Researcher: The target is the diguanylate cyclase DosC from an unclassified Amycolatopsis: MIALVALHRGLLLTQFQRDARTDVTTGLATKRWWRTVAERYLERARANQDSVGVLLLDLDHFKAINDTYGHPTGDLVLREIALSLRDEVREQDVCGRWGGEEFAIALPDIPSAEHLGHIADRIRRRIPQVIVTLPGQDSVISDLTVSIGCALYPAEHLTSVDDVLVAADAALYRAKQAGRNRVELASA

The starting design is an 85-residue minibinder: QDEMFELLQPFISEDDYAELVAIVKRAYGPGGNNGRLSEEDRRRFMAIYERALAAFAENPSAYRRPPGYHVRKRAAELAIRAFRR

Folding the sequences together gives this model.
């Protein structure tokens, strides 16, 4: 009896920890867990004189998808995008859901802003190829696009995860203002 | 079958993959062909398959998961489904 209760409590604690770390809709890291991992990557990079790339991504025109197909279909779109992002990154890279239609990626050991930009552009080019099937139908949602802002740590005056995120967010804003479906790098 | 295309995934070029996606969009997209391939798209699909098979035969070395694996797999599954209709 006591051993069974302890096992049951252990299983419940494991499930609670997973719920705190994993976004249920996308399977990606939660915003909170992503930030924790990114902070550790910056600490390690600072100690080892290495660098960390940060990408912020926003799915273009996602409101229109929800308006046309409803929120359950919008969640399918987000899930398929999440799978595509995970395919394009390394095991050590962390992908998270940053907001309703926003994603974040932290990439340790990125040698330059140019290399980070190439990675981001590869991700961007894959997104239009994502095909989302509609349940019980012979139709799909396709031709999705994403806007991406990039920032590389270290950079002048960037000392924290929040500094890097502000820089990446400013770049993301420029991508959206410049016509969406594009990558922008933070200014050095 | 899906299993056959799984083995060929690393041997489909990026250009042929882009065409595979276009084939799927024509079959399943708005105003599409009710999940069916046109005669021309059936020929395009077979050409992609034959090129991938030839590339596999030339270099049957260790399988490696291709870039964009999930997206490629989804497109291949839908194309095969449409081809069999």
């Amino acid at each position: 009896m006591i051993a069974l209760v302890a096992l049951h409590r252990g299983l419940l604690l494991t499930q609670f920890q997973r719920d705190a770390r994993t976004d249920v809709t996308t399977g990606l890291a939660t915003k909170r867990w992503w930030r924790t991992v990114a902070e550790r990557y910056l600490e390690r990079a600072r100690a080892n004189q290495d660098s960390v790339g940060v990408l912020l991504l926003d799915l273009d025109h996602f409101k229109a998808i929800n308006d046309t197909y409803g929120h359950p279909t919008g969640d399918l779109v987000l899930r398929e995008i999440a799978l595509s992002l995970r395919d394009e990154v390394r095991e050590q890279d962390v992908c998270g859901r940053w907001g309703g239609e926003e994603f974040a990626i932290a990439l340790p050991d990125i040698p330059s802003a140019e290399h980070l930009g190439h990675i981001a552009d590869r991700i961007r080019r894959r997104i239009p190829q994502v095909i989302v099937t509609l349940p019980g139908q012979d139709s799909v949602i396709s031709d999705l696009t994403v806007s991406i802002g990039c920032a590389l740590y270290p950079a002048e005056h960037l000392t924290s995860v929040d500094d890097v995120l502000v820089a990446a967010d400013a770049a993301l804003y420029r991508a959206k203002q410049a016509g969406r479906n594009r990558v922008e790098l933070a200014s050095a | 079958q899906d299993e056959m295309f799984e083995l060929l995934q690393p041997f489909i070029s990026e250009d042929d993959y882009a065409e595979l996606v276009a084939i799927v969009k024509r079959a399943y997209g708005p105003g599409g062909n009710n999940g069916r391939l046109s005669e021309e798209d059936r020929r395009r699909f077979m050409a992609i398959y034959e090129r991938a098979l030839a590339a596999f035969a030339e270099n049957p070395s260790a399988y490696r998961r291709p870039p964009g694996y999930h997206v490629r797999k989804r497109a291949a599954e839908l194309a095969i489904r449409a081809f069999r209709r």

Which site are we considering?

Modeller: A target surface made of a helical stretch from Glu80 to Glu88, helical residues around Arg126 and Gln129, and loop residues between Val130 and Asp143. The starting binder has no reliable placement there. Every structure and outcome here is computed, not measured.

Researcher: What about glycine in place of the binder's Asn34, in a loop, with asparagine in place of His70, in helix 4? Neither has contacts we can assign.

Modeller: The pair is expected to hurt. The binder's placement remains uncertain, so no contact explains why.

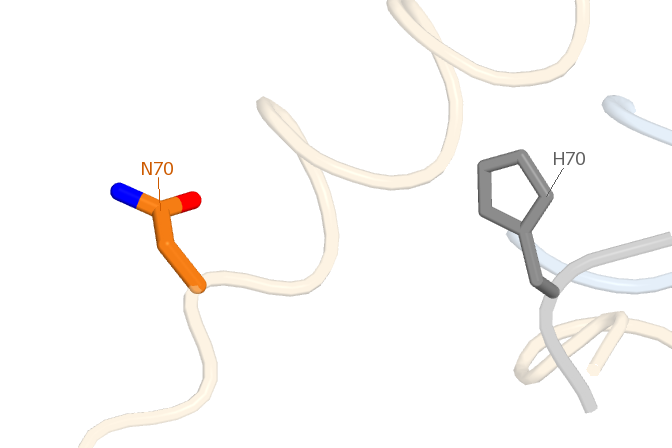
Asparagine in place of His70, with the old binder laid onto the new pose: old side chains are gray, new ones orange and target residues blue, though none is close enough to draw here. Here and below, any dashes link polar atoms that lie close in one sampled model; the text counts only contacts that most of the models share.

Researcher: And, again from the start, isoleucine in place of Val21 in helix 2, with aspartate in place of Gly68 in a loop?

Modeller: This variant is predicted to bind more weakly. It too lacks a dependable pose to interpret.

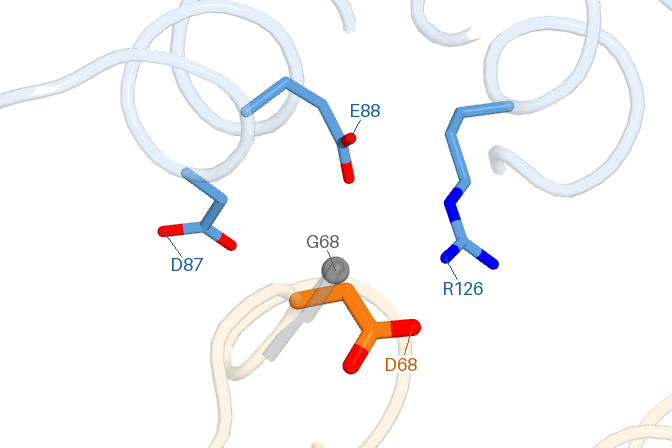
Aspartate in place of Gly68, with target Asp87, Glu88 and Arg126.

Researcher: Glutamate in place of Tyr28, in helix 2, on its own?

Modeller: That is predicted to destabilize the complex. An aromatic ring gives way to a negative charge, but without a settled pose the cause stays open.

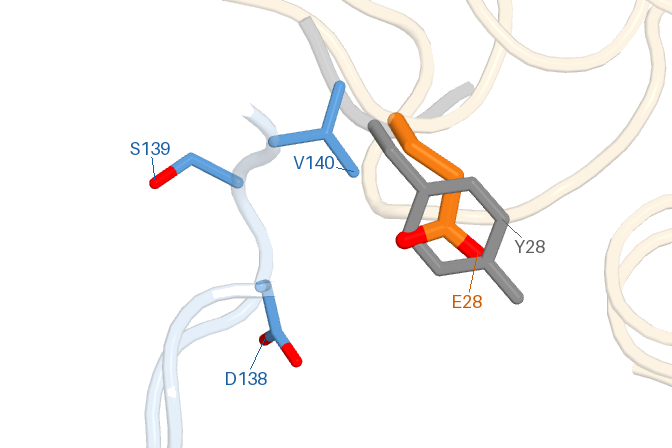
Glutamate in place of Tyr28, with target Asp138, Ser139 and Val140.

Researcher: What of tyrosine in place of Pro10 in helix 1, with glutamine in place of Glu77 in helix 4?

Modeller: Together they are expected to help, and this variant becomes the incumbent, the design that later substitutions build on. The binder now has a credible pose, though neither new residue keeps a target contact. Removing proline may steady helix 1, but the two effects cannot be separated.

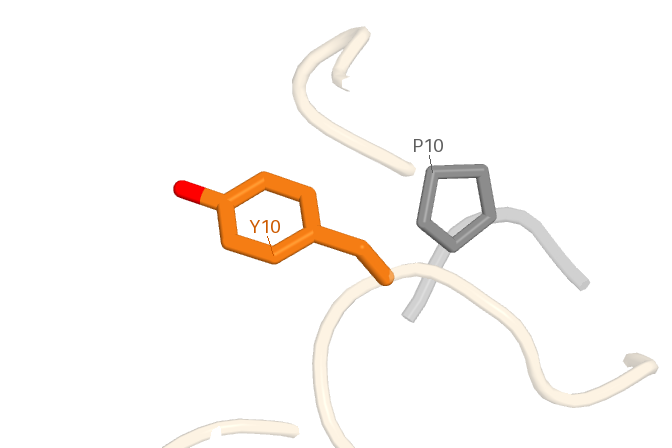
Tyrosine in place of Pro10, with no target residue near enough to draw.

Researcher: In that pose, Glu14 in helix 2 forms a salt bridge with target Arg126, and Gly68 makes a backbone hydrogen bond to target Glu88. What about aspartate in place of Glu14 and asparagine in place of Gly68?

Modeller: The variant is predicted to bind more weakly, and its placement becomes uncertain. Aspartate may be too short for the bridge, or the loop may need glycine's flexibility.

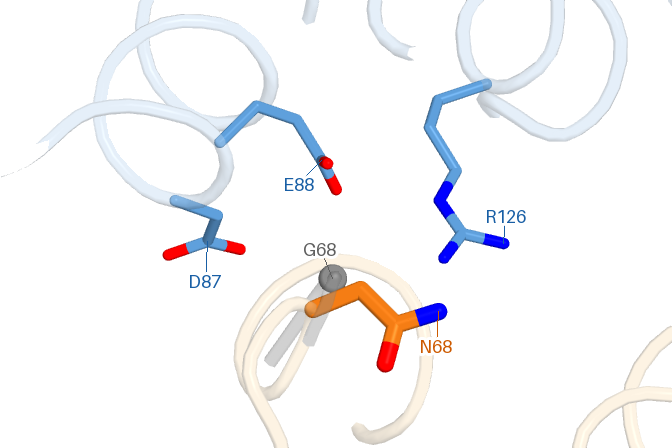
Asparagine in place of Gly68, with target Asp87, Glu88 and Arg126.

Researcher: Val71 in helix 4 rests against target Arg126, Gln129 and Val130, while the binder's terminal Arg85 pairs with target Asp138. How about leucine in place of Val71 and lysine in place of Arg85?

Modeller: They are expected to hurt. No clear pose survives. Both preserve chemical class, so shape or reach probably matters at one or both positions.

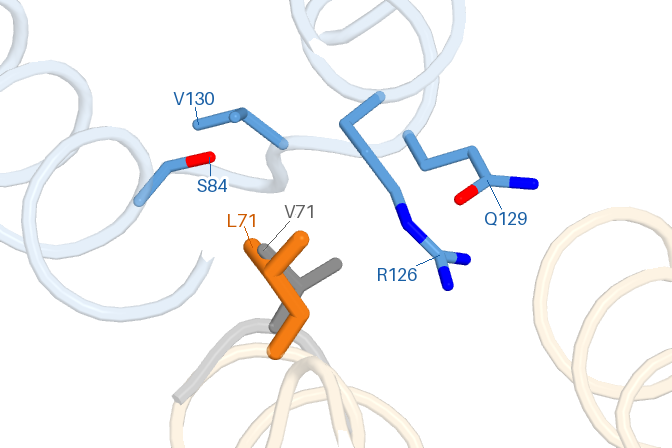
Leucine in place of Val71, with target Ser84, Arg126, Gln129 and Val130.

Researcher: Lys25 in helix 2 hydrogen-bonds to the backbone of target Pro128, lies against target Ser142 and Asp143, and forms a salt bridge with the latter. What does asparagine in place of Lys25 do?

Modeller: It is predicted to destabilize the complex, and the binder loses its defined position. A short, neutral amide probably cannot supply lysine's reach or its attraction to the aspartate.

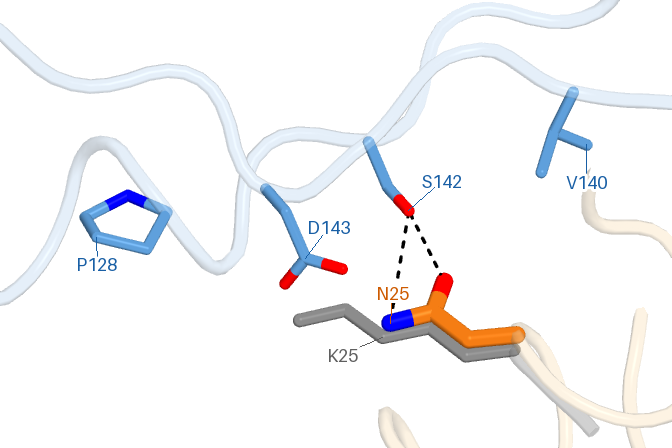
Asparagine in place of Lys25, with target Pro128, Val140, Ser142 and Asp143.

Researcher: Tyr28 lies along target Asp138, Ser139 and Val140, bonding backbone to backbone with Val140. His70 sits against target Leu83 and Asp87, with backbone and side-chain hydrogen bonds to Asp87. What about serine in place of Tyr28 and arginine in place of His70?

Modeller: This variant is predicted to bind far more weakly, with no trustworthy pose. Losing both rings plausibly strips packing from two separate patches, though each one's share is unknown.

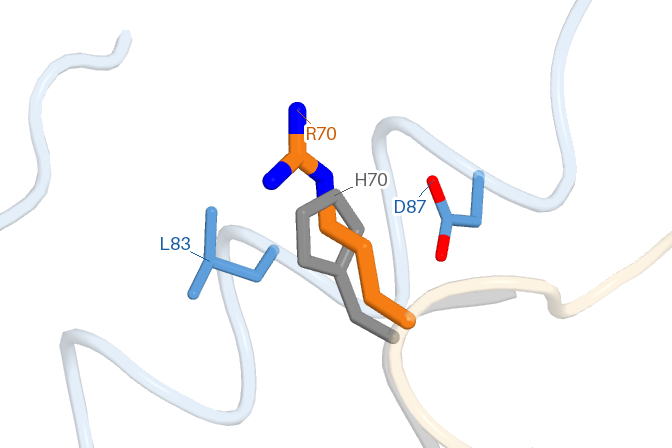
Arginine in place of His70, with target Leu83 and Asp87.

Researcher: And lysine in place of Arg74, in helix 4? The arginine forms a salt bridge with target Glu80 and leans on target Ile131.

Modeller: Predicted binding is essentially unchanged, and the incumbent stays. Lysine keeps the bridge but not the Ile131 contact, suggesting that charge matters more here.

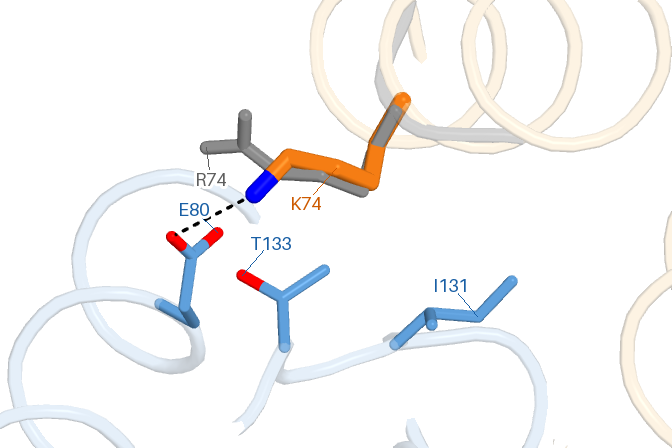
Lysine in place of Arg74, with target Glu80, Ile131 and Thr133.

Researcher: Tyr17 in helix 2 presses against target Gln129. What happens with threonine in place of Tyr17?

Modeller: It is expected to help greatly, giving a new incumbent. Threonine only grazes target Arg126. Elsewhere, binder Val21 gains packing against target Ile131, while binder Tyr28 loses its backbone bond to target Val140. Removing the bulky ring may let helix 2 settle into a better fit.

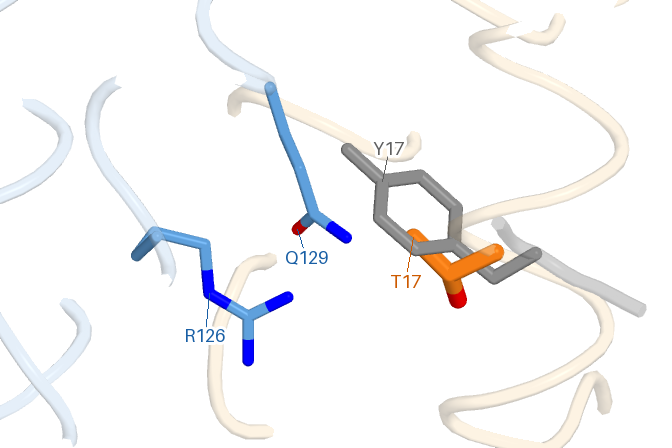
Threonine in place of Tyr17, with target Arg126 and Gln129.

Researcher: Val21 now touches target Gln129 and Ile131, and His70 retains its contacts. What about alanine in place of Val21 with phenylalanine in place of His70?

Modeller: The pair is predicted to destabilize the complex severely. Alanine reaches Gln129 but not Ile131. Phenylalanine keeps the packing and backbone bond but loses the side-chain hydrogen bond to target Asp87. Binder Arg72 also comes near target Arg126, a likely repulsion. Any of these could contribute.

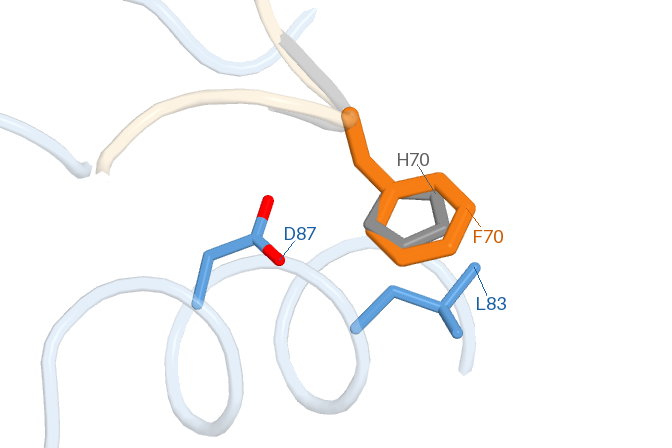
Phenylalanine in place of His70, with target Leu83 and Asp87.

Researcher: Ala18 in helix 2 just brushes target Gln129, and Arg85 bridges to target Asp138. How do lysine in place of Ala18 and glutamine in place of Arg85 fare?

Modeller: They are expected to hurt. Lysine makes the same marginal contact, while neutral glutamine holds no lasting one, so the lost salt bridge is the likelier cause.

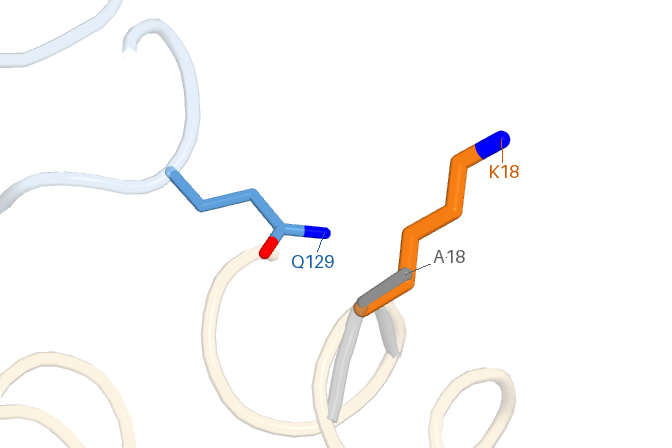
Lysine in place of Ala18, with target Gln129.

Researcher: What about aspartate in place of Glu14, the partner of target Arg126, with isoleucine in place of Val21, which meets target Gln129 and Ile131?

Modeller: The result is predicted to bind more weakly. Isoleucine retains both contacts, but aspartate loses the bridge. That points to insufficient reach, although isoleucine's extra bulk may also cost something.

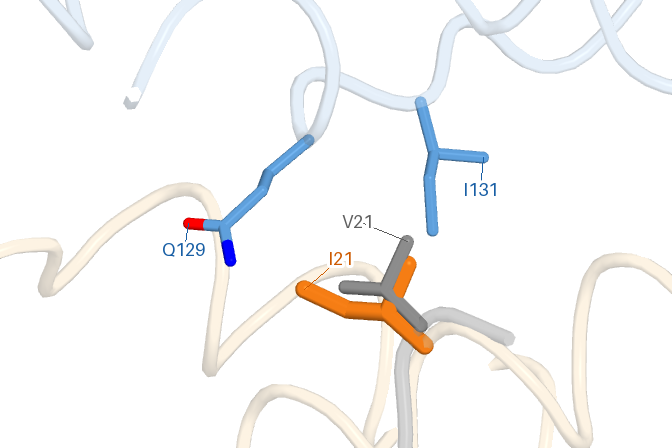
Isoleucine in place of Val21, with target Gln129 and Ile131.

Researcher: Gln9 in helix 1 has no consistent target contact, and Thr17 skims target Arg126. What of threonine in place of Gln9 and leucine in place of Thr17?

Modeller: These are predicted to stabilize the complex, and both enter the incumbent. Thr9 stays off the interface, while Leu17 lightly touches target Arg126 and Gln129. Such faint contacts hardly explain the gain, and neither substitution can be credited alone.

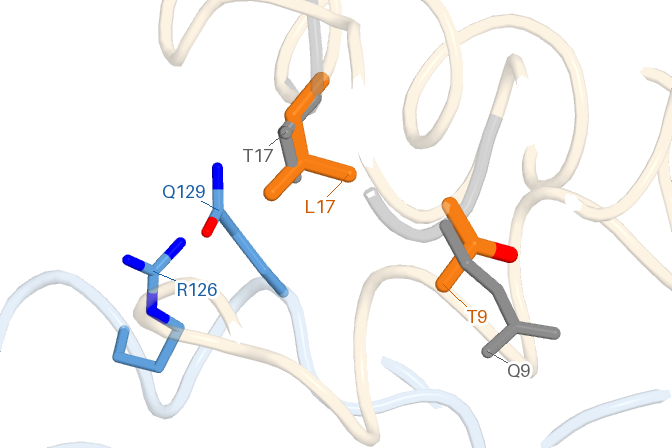
Leucine in place of Thr17 and threonine in place of Gln9, with target Arg126 and Gln129.

Researcher: Glu14 still pairs with target Arg126, and Asn34 grazes target Asp138. What about valine in place of Glu14 and methionine in place of Asn34?

Modeller: That combination is expected to hurt. Valine loses the bridge, methionine still only grazes Asp138, and binder Leu78 comes away from target Thr133. The missing charge pair is a plausible cause.

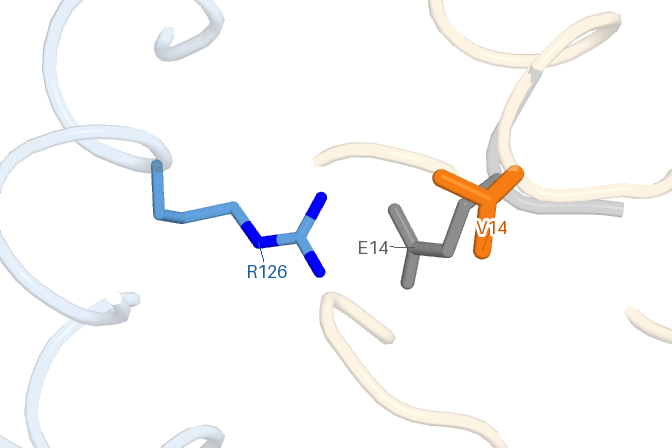
Valine in place of Glu14, with target Arg126.

Researcher: Which design is best overall?

Modeller: The incumbent carrying Thr9, Tyr10, Leu17 and Gln77, which has a confidently modelled interface and is predicted to bind far more tightly than the start: QDEMFELLTYFISEDDLAELVAIVKRAYGPGGNNGRLSEEDRRRFMAIYERALAAFAENPSAYRRPPGYHVRKRAAQLAIRAFRR

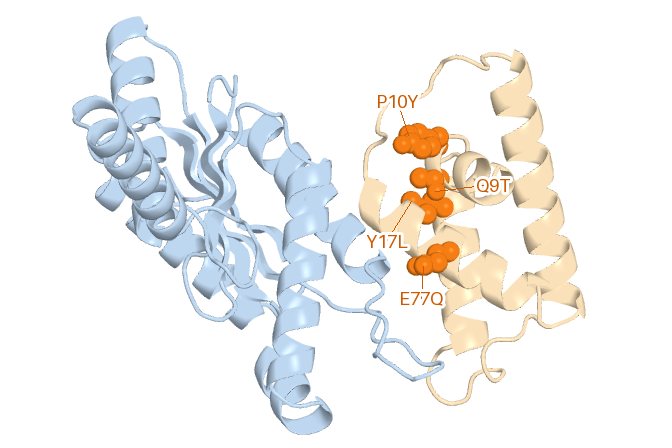
The whole final complex, with the target pale blue, the binder pale orange and side chains that differ from the start as orange spheres.

Researcher: So what does this target want from a binder?

Modeller: The predictions favor packing from helices 2 and 4, flanked by complementary charges. Binder Val21 and Val24 cover target Ile131, Val71 sits against target Val130 and its neighbours, Leu78 meets target Thr133, and Tyr28 lays its ring by target Asp138 and Val140. Binder His70 both packs and hydrogen-bonds at target Asp87, beside backbone bonds from binder Gly68 and Tyr69.

They also favor glutamate's length and charge at binder position 14 for target Arg126, and positive side chains at 25, 74 and 85 for target Asp143, Glu80 and Asp138 respectively. Lysine serves about as well as arginine at 74, and position 17 does better with something smaller than tyrosine.

They argue against a short, neutral residue at 25 or glutamate at 28. With less certainty, because the substitutions come in pairs, they also disfavor shortening or neutralizing Glu14, resizing Val21 or Val71, and replacing Gly68, His70 or Arg85.